The target was a Tautomerase/MIF protein from Mytilinidiaceae, and the starting binder was a 66-residue minibinder with four helices.

Target sequence: MANPQSHISARSFEPTPRLLASALATGPAVETAKAIRPAYIPIHIDFRAVEQDYDEFCKQNQKLLQETLGRPAIILHKYTLLLQSGIFRLDSRTVMVGAVVLHKTDDLNSVIEGESGKKDLVWGEVGMVHFIPGNSSITSVGKGSVVCFIVFYGNVP

Starting design: MTKYEVVLEVAKEVAKYMDDPEEIASIPLPSLSYVLKKKGYKFSDEEEDELLEILDENSDEFIKKI

Modelled complex:
Amino acid sequence: MANPQSHISARSFEPTPRLLASALATGPAVETAKAIRPAYIPIHIDFRAVEQDYDEFCKQNQKLLQETLGRPAIILHKYTLLLQSGIFRLDSRTVMVGAVVLHKTDDLNSVIEGESGKKDLVWGEVGMVHFIPGNSSITSVGKGSVVCFIVFYGNVP
Amino acid sequence: MTKYEVVLEVAKEVAKYMDDPEEIASIPLPSLSYVLKKKGYKFSDEEEDELLEILDENSDEFIKKI
């Protein structure tokens, strides 16, 4: 039988004004952290405002989030990560991630590949929210980078 | 070298970037994969998933060792 989560497809949403503002406010801290941290290792910045505004975004869009997940979920962890050329793979325990763009440069092209096939991932403006299904990978090419606040969702135990 | 020892090695490397060692209990797969590749390991996707599971199951012990 196919995994019920195979119905989840990647979706992207415009930021609320509050989420845009809190995401933009991280800019100086992100620039400092990028100078000393390798890609894919969690960046320590104060993302509490982004987290609060992401949570409010999710509450305002609760029906849509539930339709995207298809079932109850728990939050496994939250990180801020720098992505660059390479592969960002989600393991089978992750049902979905919600990624909020905090910073990006030009010249990064990303493709989501998962059970539903391939889909271009347009990172968009700072504050954009991307829901990406589990059992997926993001392959990125180019000289640029993107920094995201990422919430990882898993199945209820 | 055992998979447990490989995972401990990964945890020590990631901990260098953490404010609190307890944060290694929930590192994302991309972090583990990145460190493994940087250290020259060549594991399949299935093996990487297993290594992440070992980290999750033994994180309390690893936190004490780092």

All structures and binding outcomes here were computed, and none was measured.

In the starting model, binder Y17, M18, E23, S31 and Y34 lay along the target loop from R37 to H44. Binder S26 and P28 met the strand carrying target Y79, while P30 rested against target Y40 and F88. Binder L29 and the acidic residues of helix 4 faced a second target loop, where D45, E48 and D49 paired with R89 and D56 with R93. All substitutions below were in the binder.

## Variant 1: S31L

The predicted binding call for S31L was a loss. S31, in helix 3, had hydrogen-bonded to the backbone of target Y40. Leucine is bulkier and has no hydroxyl, so the position probably needed a small polar side chain. The variant could not be placed reliably on the target.

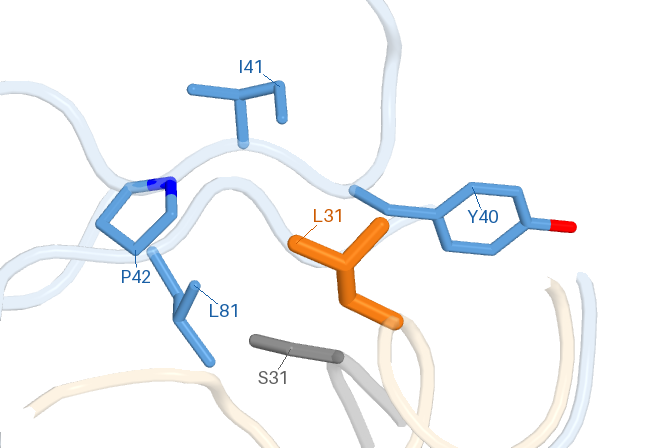
S31L near target Y40, I41, P42 and L81, with the old side chain gray, the new one orange and target residues blue. The close-ups each come from a single predicted structure, whose polar contacts are dashed; the description keeps to bonds found in a majority of the models.

## Variant 2: Y17I, V35I, D45P, E48D

Predicted binding under Y17I, V35I, D45P and E48D was impaired. Y17 had covered target R37, P38 and I41, V35 had grazed I41, and D45 and E48 had formed salt bridges with R89. A smaller residue at 17 or a shorter acid at 48 could have lost reach, but the modelled complex was too uncertain to tell.

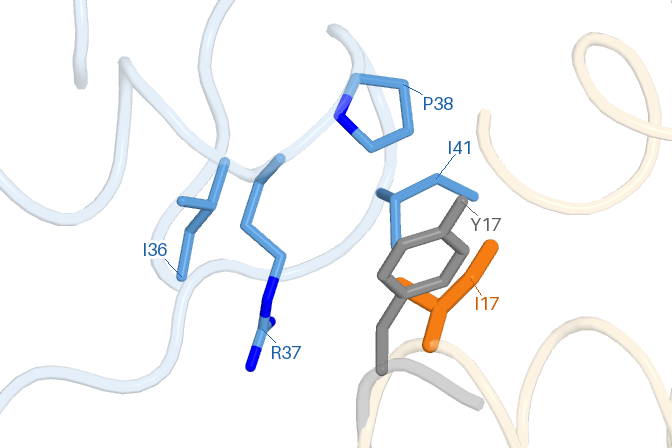
Y17I laid onto the earlier design's pose, beside target I36, R37, P38 and I41.

## Variant 3: D19S, E23Q, L29K, D45V

Modelled binding with D19S, E23Q, L29K and D45V worsened sharply, and no dependable pose emerged. D19 and E23 had been near target H44, and L29 and D45 against target R89. Removing acids while placing lysine beside that arginine may have been electrostatically unfavorable, though no substitution was isolated.

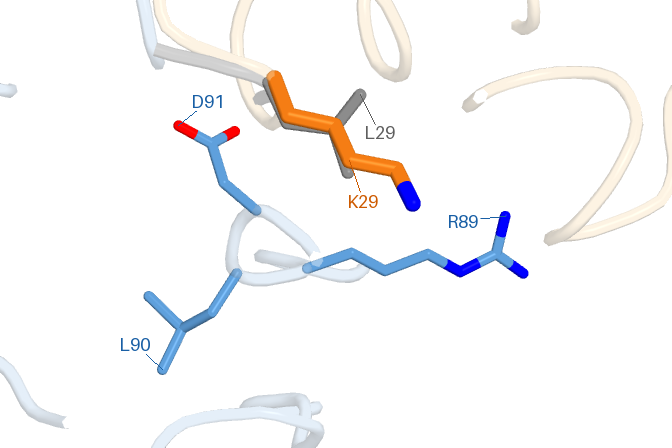
L29K beside target R89, L90 and D91.

## Variant 4: S26D

After S26D, the predicted affinity was higher. S26, in helix 2, had reached target H77 and Y79 through its backbone, and Y79 through its hydroxyl too. Aspartate hydrogen-bonded to both with its side chain, kept the backbone bond to Y79 and lay against that ring. A carboxylate is a strong acceptor, which plausibly suited these donors. This variant became the running best.

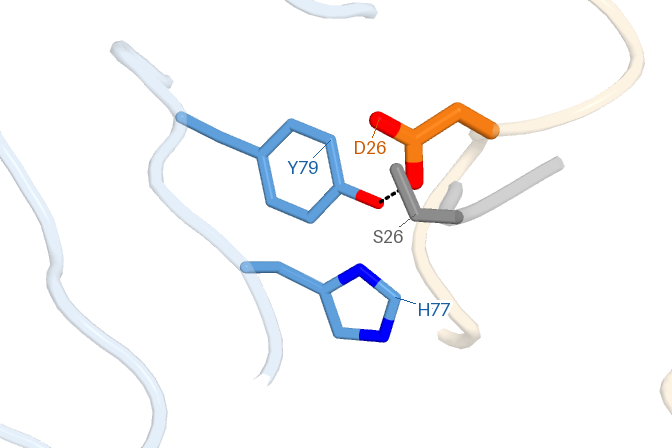
S26D with target H77 and Y79.

## Variant 5: D49E, D56E

D49E with D56E was flagged as probably tighter than the running best in the prediction. Both lengthened acids in helix 4. Position 49 gave up its salt bridge to target R89 and instead hydrogen-bonded to the side chain and backbone of S92, despite lying against the like-charged D91. E56 kept the bridge to target R93.

The added reach seemed to outweigh lost contacts between binder P30 and target Y40 and between binder L52 and target D91. Both substitutions were carried forward.

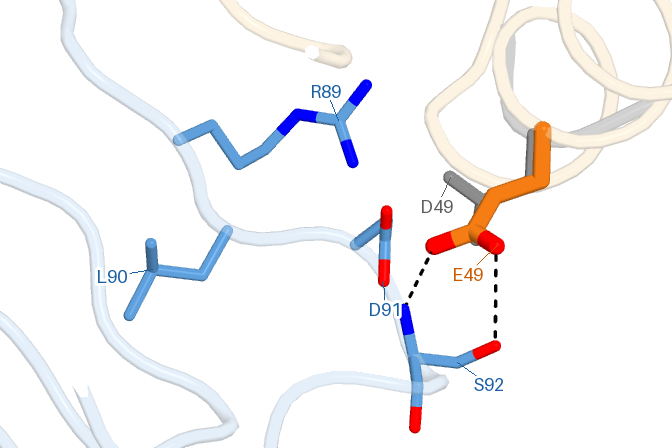
D49E beside target R89, L90, D91 and S92.

## Variant 6: M18I, I27L, L29F, Y34F

The computed binding call for M18I, I27L, L29F and Y34F was a gain. I18 settled against target R37, which methionine had only brushed, while L27 made no lasting contact. F29 spread across target R89, L90 and D91, adding L90 to what leucine had covered. F34 added target A39 to its contact with Y40.

Binder V14 also reached target I41 and binder P30 reached target F152, although D26 lost its side-chain hydrogen bonds and binder K37 came near the like-charged target R89. Broader nonpolar contact was a plausible explanation, with no single substitution credited. All four entered the running best.

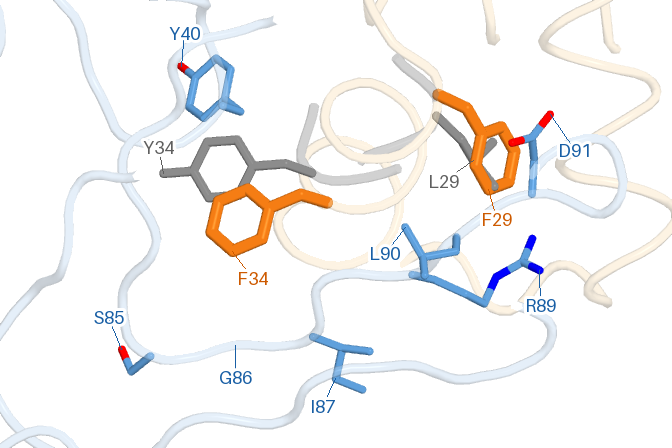
Y34F and L29F among target Y40, S85, G86, I87, R89, L90 and D91.

## Variant 7: E13F, Y17E, P30L, E48D

Under E13F, Y17E, P30L and E48D, predicted binding was severely impaired, with no trustworthy placement. E13 had made no regular contact, Y17 had rested on target P38, and E48 had paired with target R89. P30 had sat against target F88 and F152, where leucine might have crowded the rings or altered the start of helix 3. The causes could not be separated.

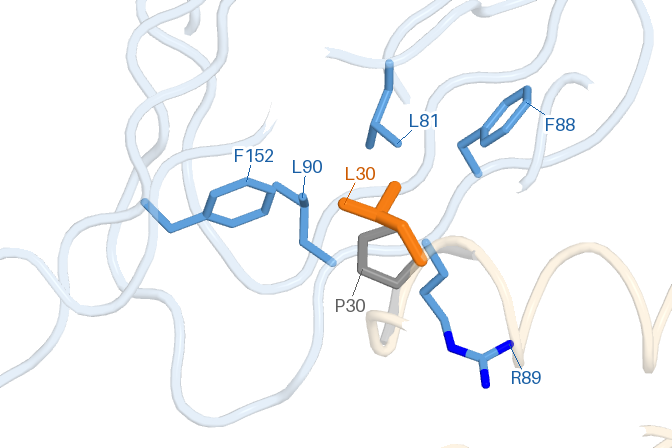
P30L near target L81, F88, R89, L90 and F152.

## Variant 8: Y17E

Predicted binding with Y17E alone worsened. Glutamate in helix 1 still touched target P38, as tyrosine had. Aromatic rings stack well against proline, so a flexible, charged chain was probably a poorer partner for the same surface.

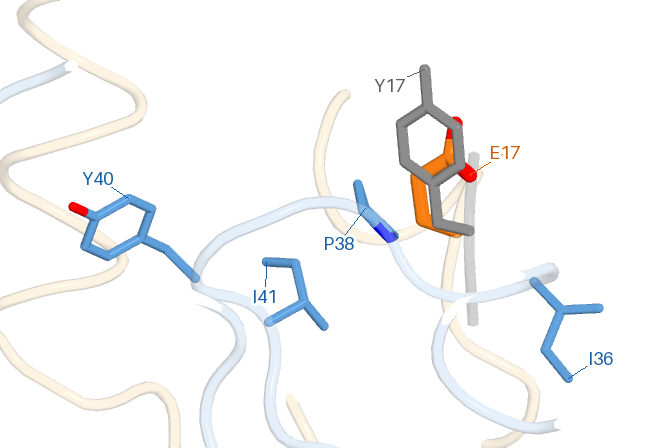
Y17E beside target I36, P38, Y40 and I41.

## Variant 9: I18Q, F34L

After I18Q and F34L, the computed affinity was much lower. Q18 only skimmed target R37, and binder E23 lost its salt bridge to that arginine. L34 still met target A39 and Y40, but with a smaller side chain. Either a loosened hold on R37 or the missing ring could have been responsible.

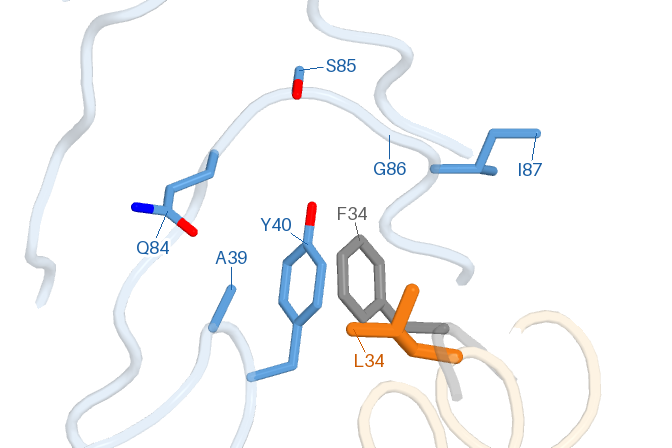
F34L near target A39, Y40, Q84, S85, G86 and I87.

## Variant 10: D19S

D19S was flagged as probably looser than the running best in the model. D19, in the loop after helix 1, had made only marginal contact with target R37, and serine made none consistently. So small a contact change explained little, though the acid may have attracted R37 from a distance or stabilized the binder's loop.

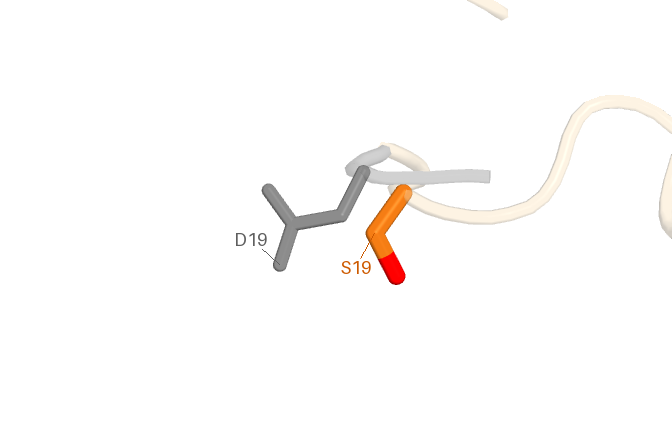
D19S, with no target residue close enough to be drawn.

## Variant 11: P28K, E48H

The predicted call for P28K with E48H was a large loss, and the binding pose was unresolved. P28, in the loop before helix 3, had nestled against target P42 and Y79, while E48 had bridged to R89. The pair exchanged a rigid nonpolar ring for a flexible cation and removed the arginine's acidic partner, either of which could have been costly.

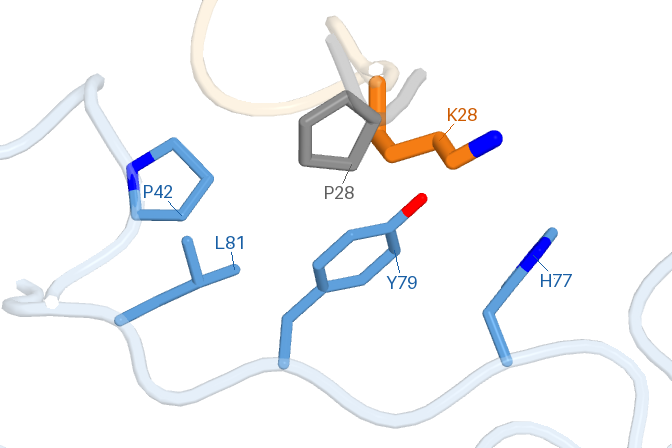
P28K laid onto the earlier design's pose, near target P42, H77, Y79 and L81.

## Variant 12: D45K

Modelled binding to the target under D45K was improved. Lysine in helix 4 lost aspartate's salt bridge to target R89 but still lay against it. The backbone of binder F43 gained a hydrogen bond to R89, while binder E49 lost some close contact with target S92.

Charge alone would have suggested the opposite outcome. With E48 already supplying a counter-charge, R89 may have settled into a better arrangement. K45 was carried forward.

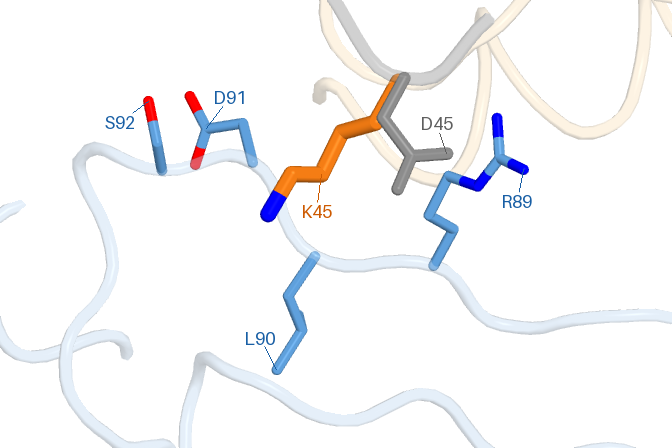
D45K beside target R89, L90, D91 and S92.

## Variant 13: Y17R, K37L, S44N, E49A

Computed binding with Y17R, K37L, S44N and E49A worsened greatly. R17 stayed on target P38 but lacked the backbone bond Y17 had made to target R37. L37 kept contact with target I87 without lysine's charge near R89, and position 44 remained peripheral. A49 lost glutamate's contacts with target D91 and S92.

Binder I18 also left target R37, and F34 left target A39. A new bond from K45 to the backbone of target N135 apparently could not offset weakening along both target loops.

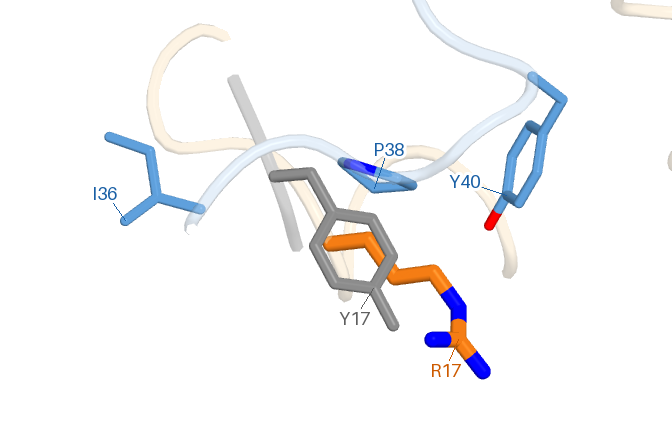
Y17R beside target I36, P38 and Y40.

## Variant 14: K37P

After K37P, the expected affinity was lower. Proline removed the like charge near target R89, but also the contact with target I87. Binder S33 moved against R89 as K45 left it. Lost packing and a proline disturbing helix 3 probably outweighed any electrostatic relief.

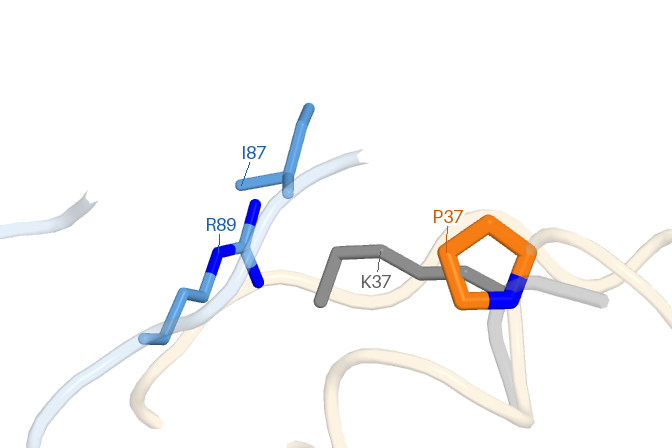
K37P near target I87 and R89.

## Variant 15: E56D

E56D was flagged as probably indistinguishable from the running best in predicted binding. The shorter acid no longer held the salt bridge to target R93, while binder E49 regained close contact with target S92. That bridge seemed to contribute little, hinting that position 49 had mattered more in variant 5. E56 was retained.

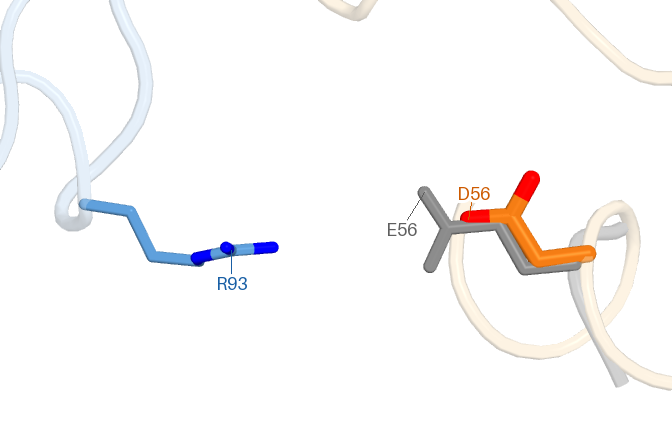
E56D near target R93.

## Variant 16: S33P

The modelled binding call for S33P was a large loss. Both residues only grazed target R89, but binder F34 lost target A39 and binder K37 lost target I87. K45 gained contacts with target L90 and D91, apparently without compensating. Proline lacks the amide hydrogen that helices rely on, so it probably distorted helix 3 and displaced its interface residues.

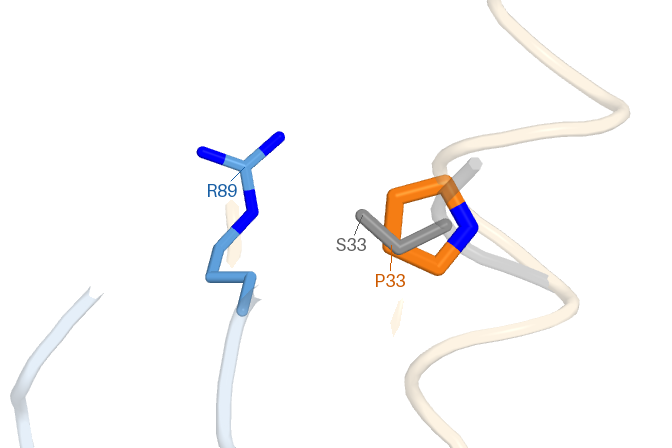
S33P near target R89.

## Variant 17: E49D

Predicted binding under E49D was impaired. Aspartate kept a hydrogen bond to the side chain of target S92 but lost the bond to its backbone. It also stopped resting against target D91 while holding a like charge nearby. Glutamate's extra methylene seemed necessary to engage this loop fully.

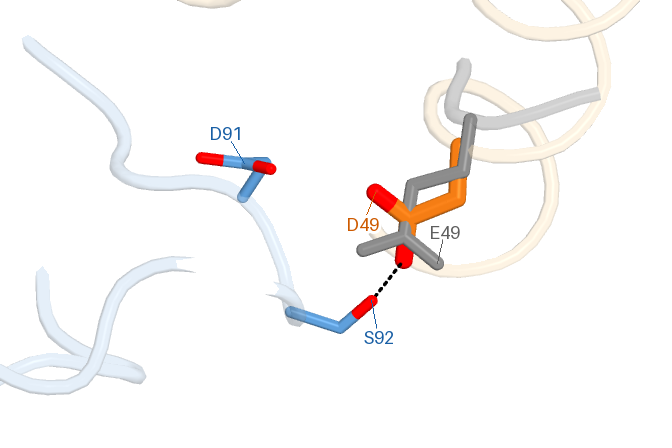
E49D beside target D91 and S92.

## Variant 18: I18V, F29Q, S31N, E56Y

Computed binding with I18V, F29Q, S31N and E56Y worsened markedly, and the complex could not be modelled reliably. I18 had touched target R37, F29 had covered R89 to D91, S31 had bonded to the Y40 backbone, and E56 had paired with R93. Losing the ring at 29 and enlarging 31 were plausible causes, but neither was isolated.

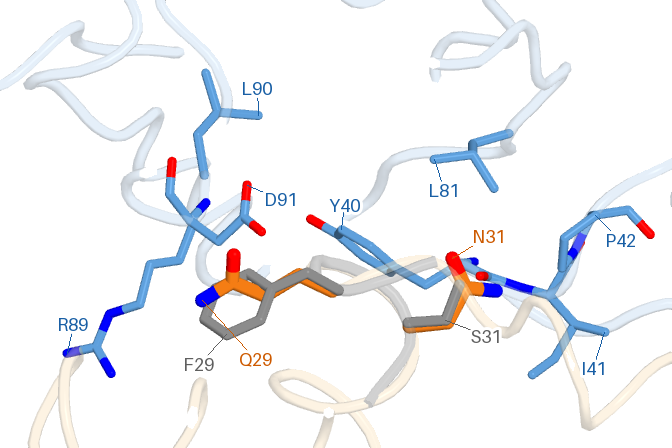
F29Q and S31N laid onto the earlier design's pose, near target Y40, I41, P42, L81, R89, L90 and D91.

## Final design

Variant 12 was the best overall, carrying M18I, S26D, I27L, L29F, Y34F, D45K, D49E and D56E. It was predicted to bind far better than the start, with a confidently modelled interface.

Final sequence: MTKYEVVLEVAKEVAKYIDDPEEIADLPFPSLSFVLKKKGYKFSKEEEEELLEILEENSDEFIKKI

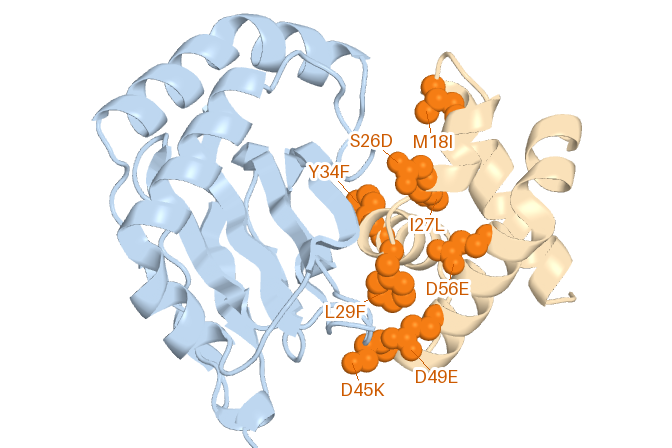
The final complex, with the target pale blue, the binder pale orange and side chains that differ from the start as orange spheres.

## What the target wanted

The predictions favored a binder spanning both target loops, R37 to H44 and R89 to R93. Along the first, they favored tyrosine at binder 17 against P38, a small serine at 31 for the Y40 backbone, and aspartate at 19 near R37. Aspartate was also preferred at 26, beside target Y79. Along the second loop, they favored glutamate at 49, long enough to reach the S92 backbone, and lysine over aspartate at 45. Either acid served at 56.

Other preferences rested only on combined substitutions. These were isoleucine at 18 and glutamate at 23 for target R37, prolines at 28 and 30 against the target's aromatic strand residues, phenylalanines at 29 and 34, and glutamate at 48 for target R89.

The predictions argued against proline at binder 33 or 37, bulk at 31, replacing the ring at 17 with an acid, and shortening 49. Salt bridges were an unreliable guide, since those at 45 and 56 could be lost without a predicted penalty.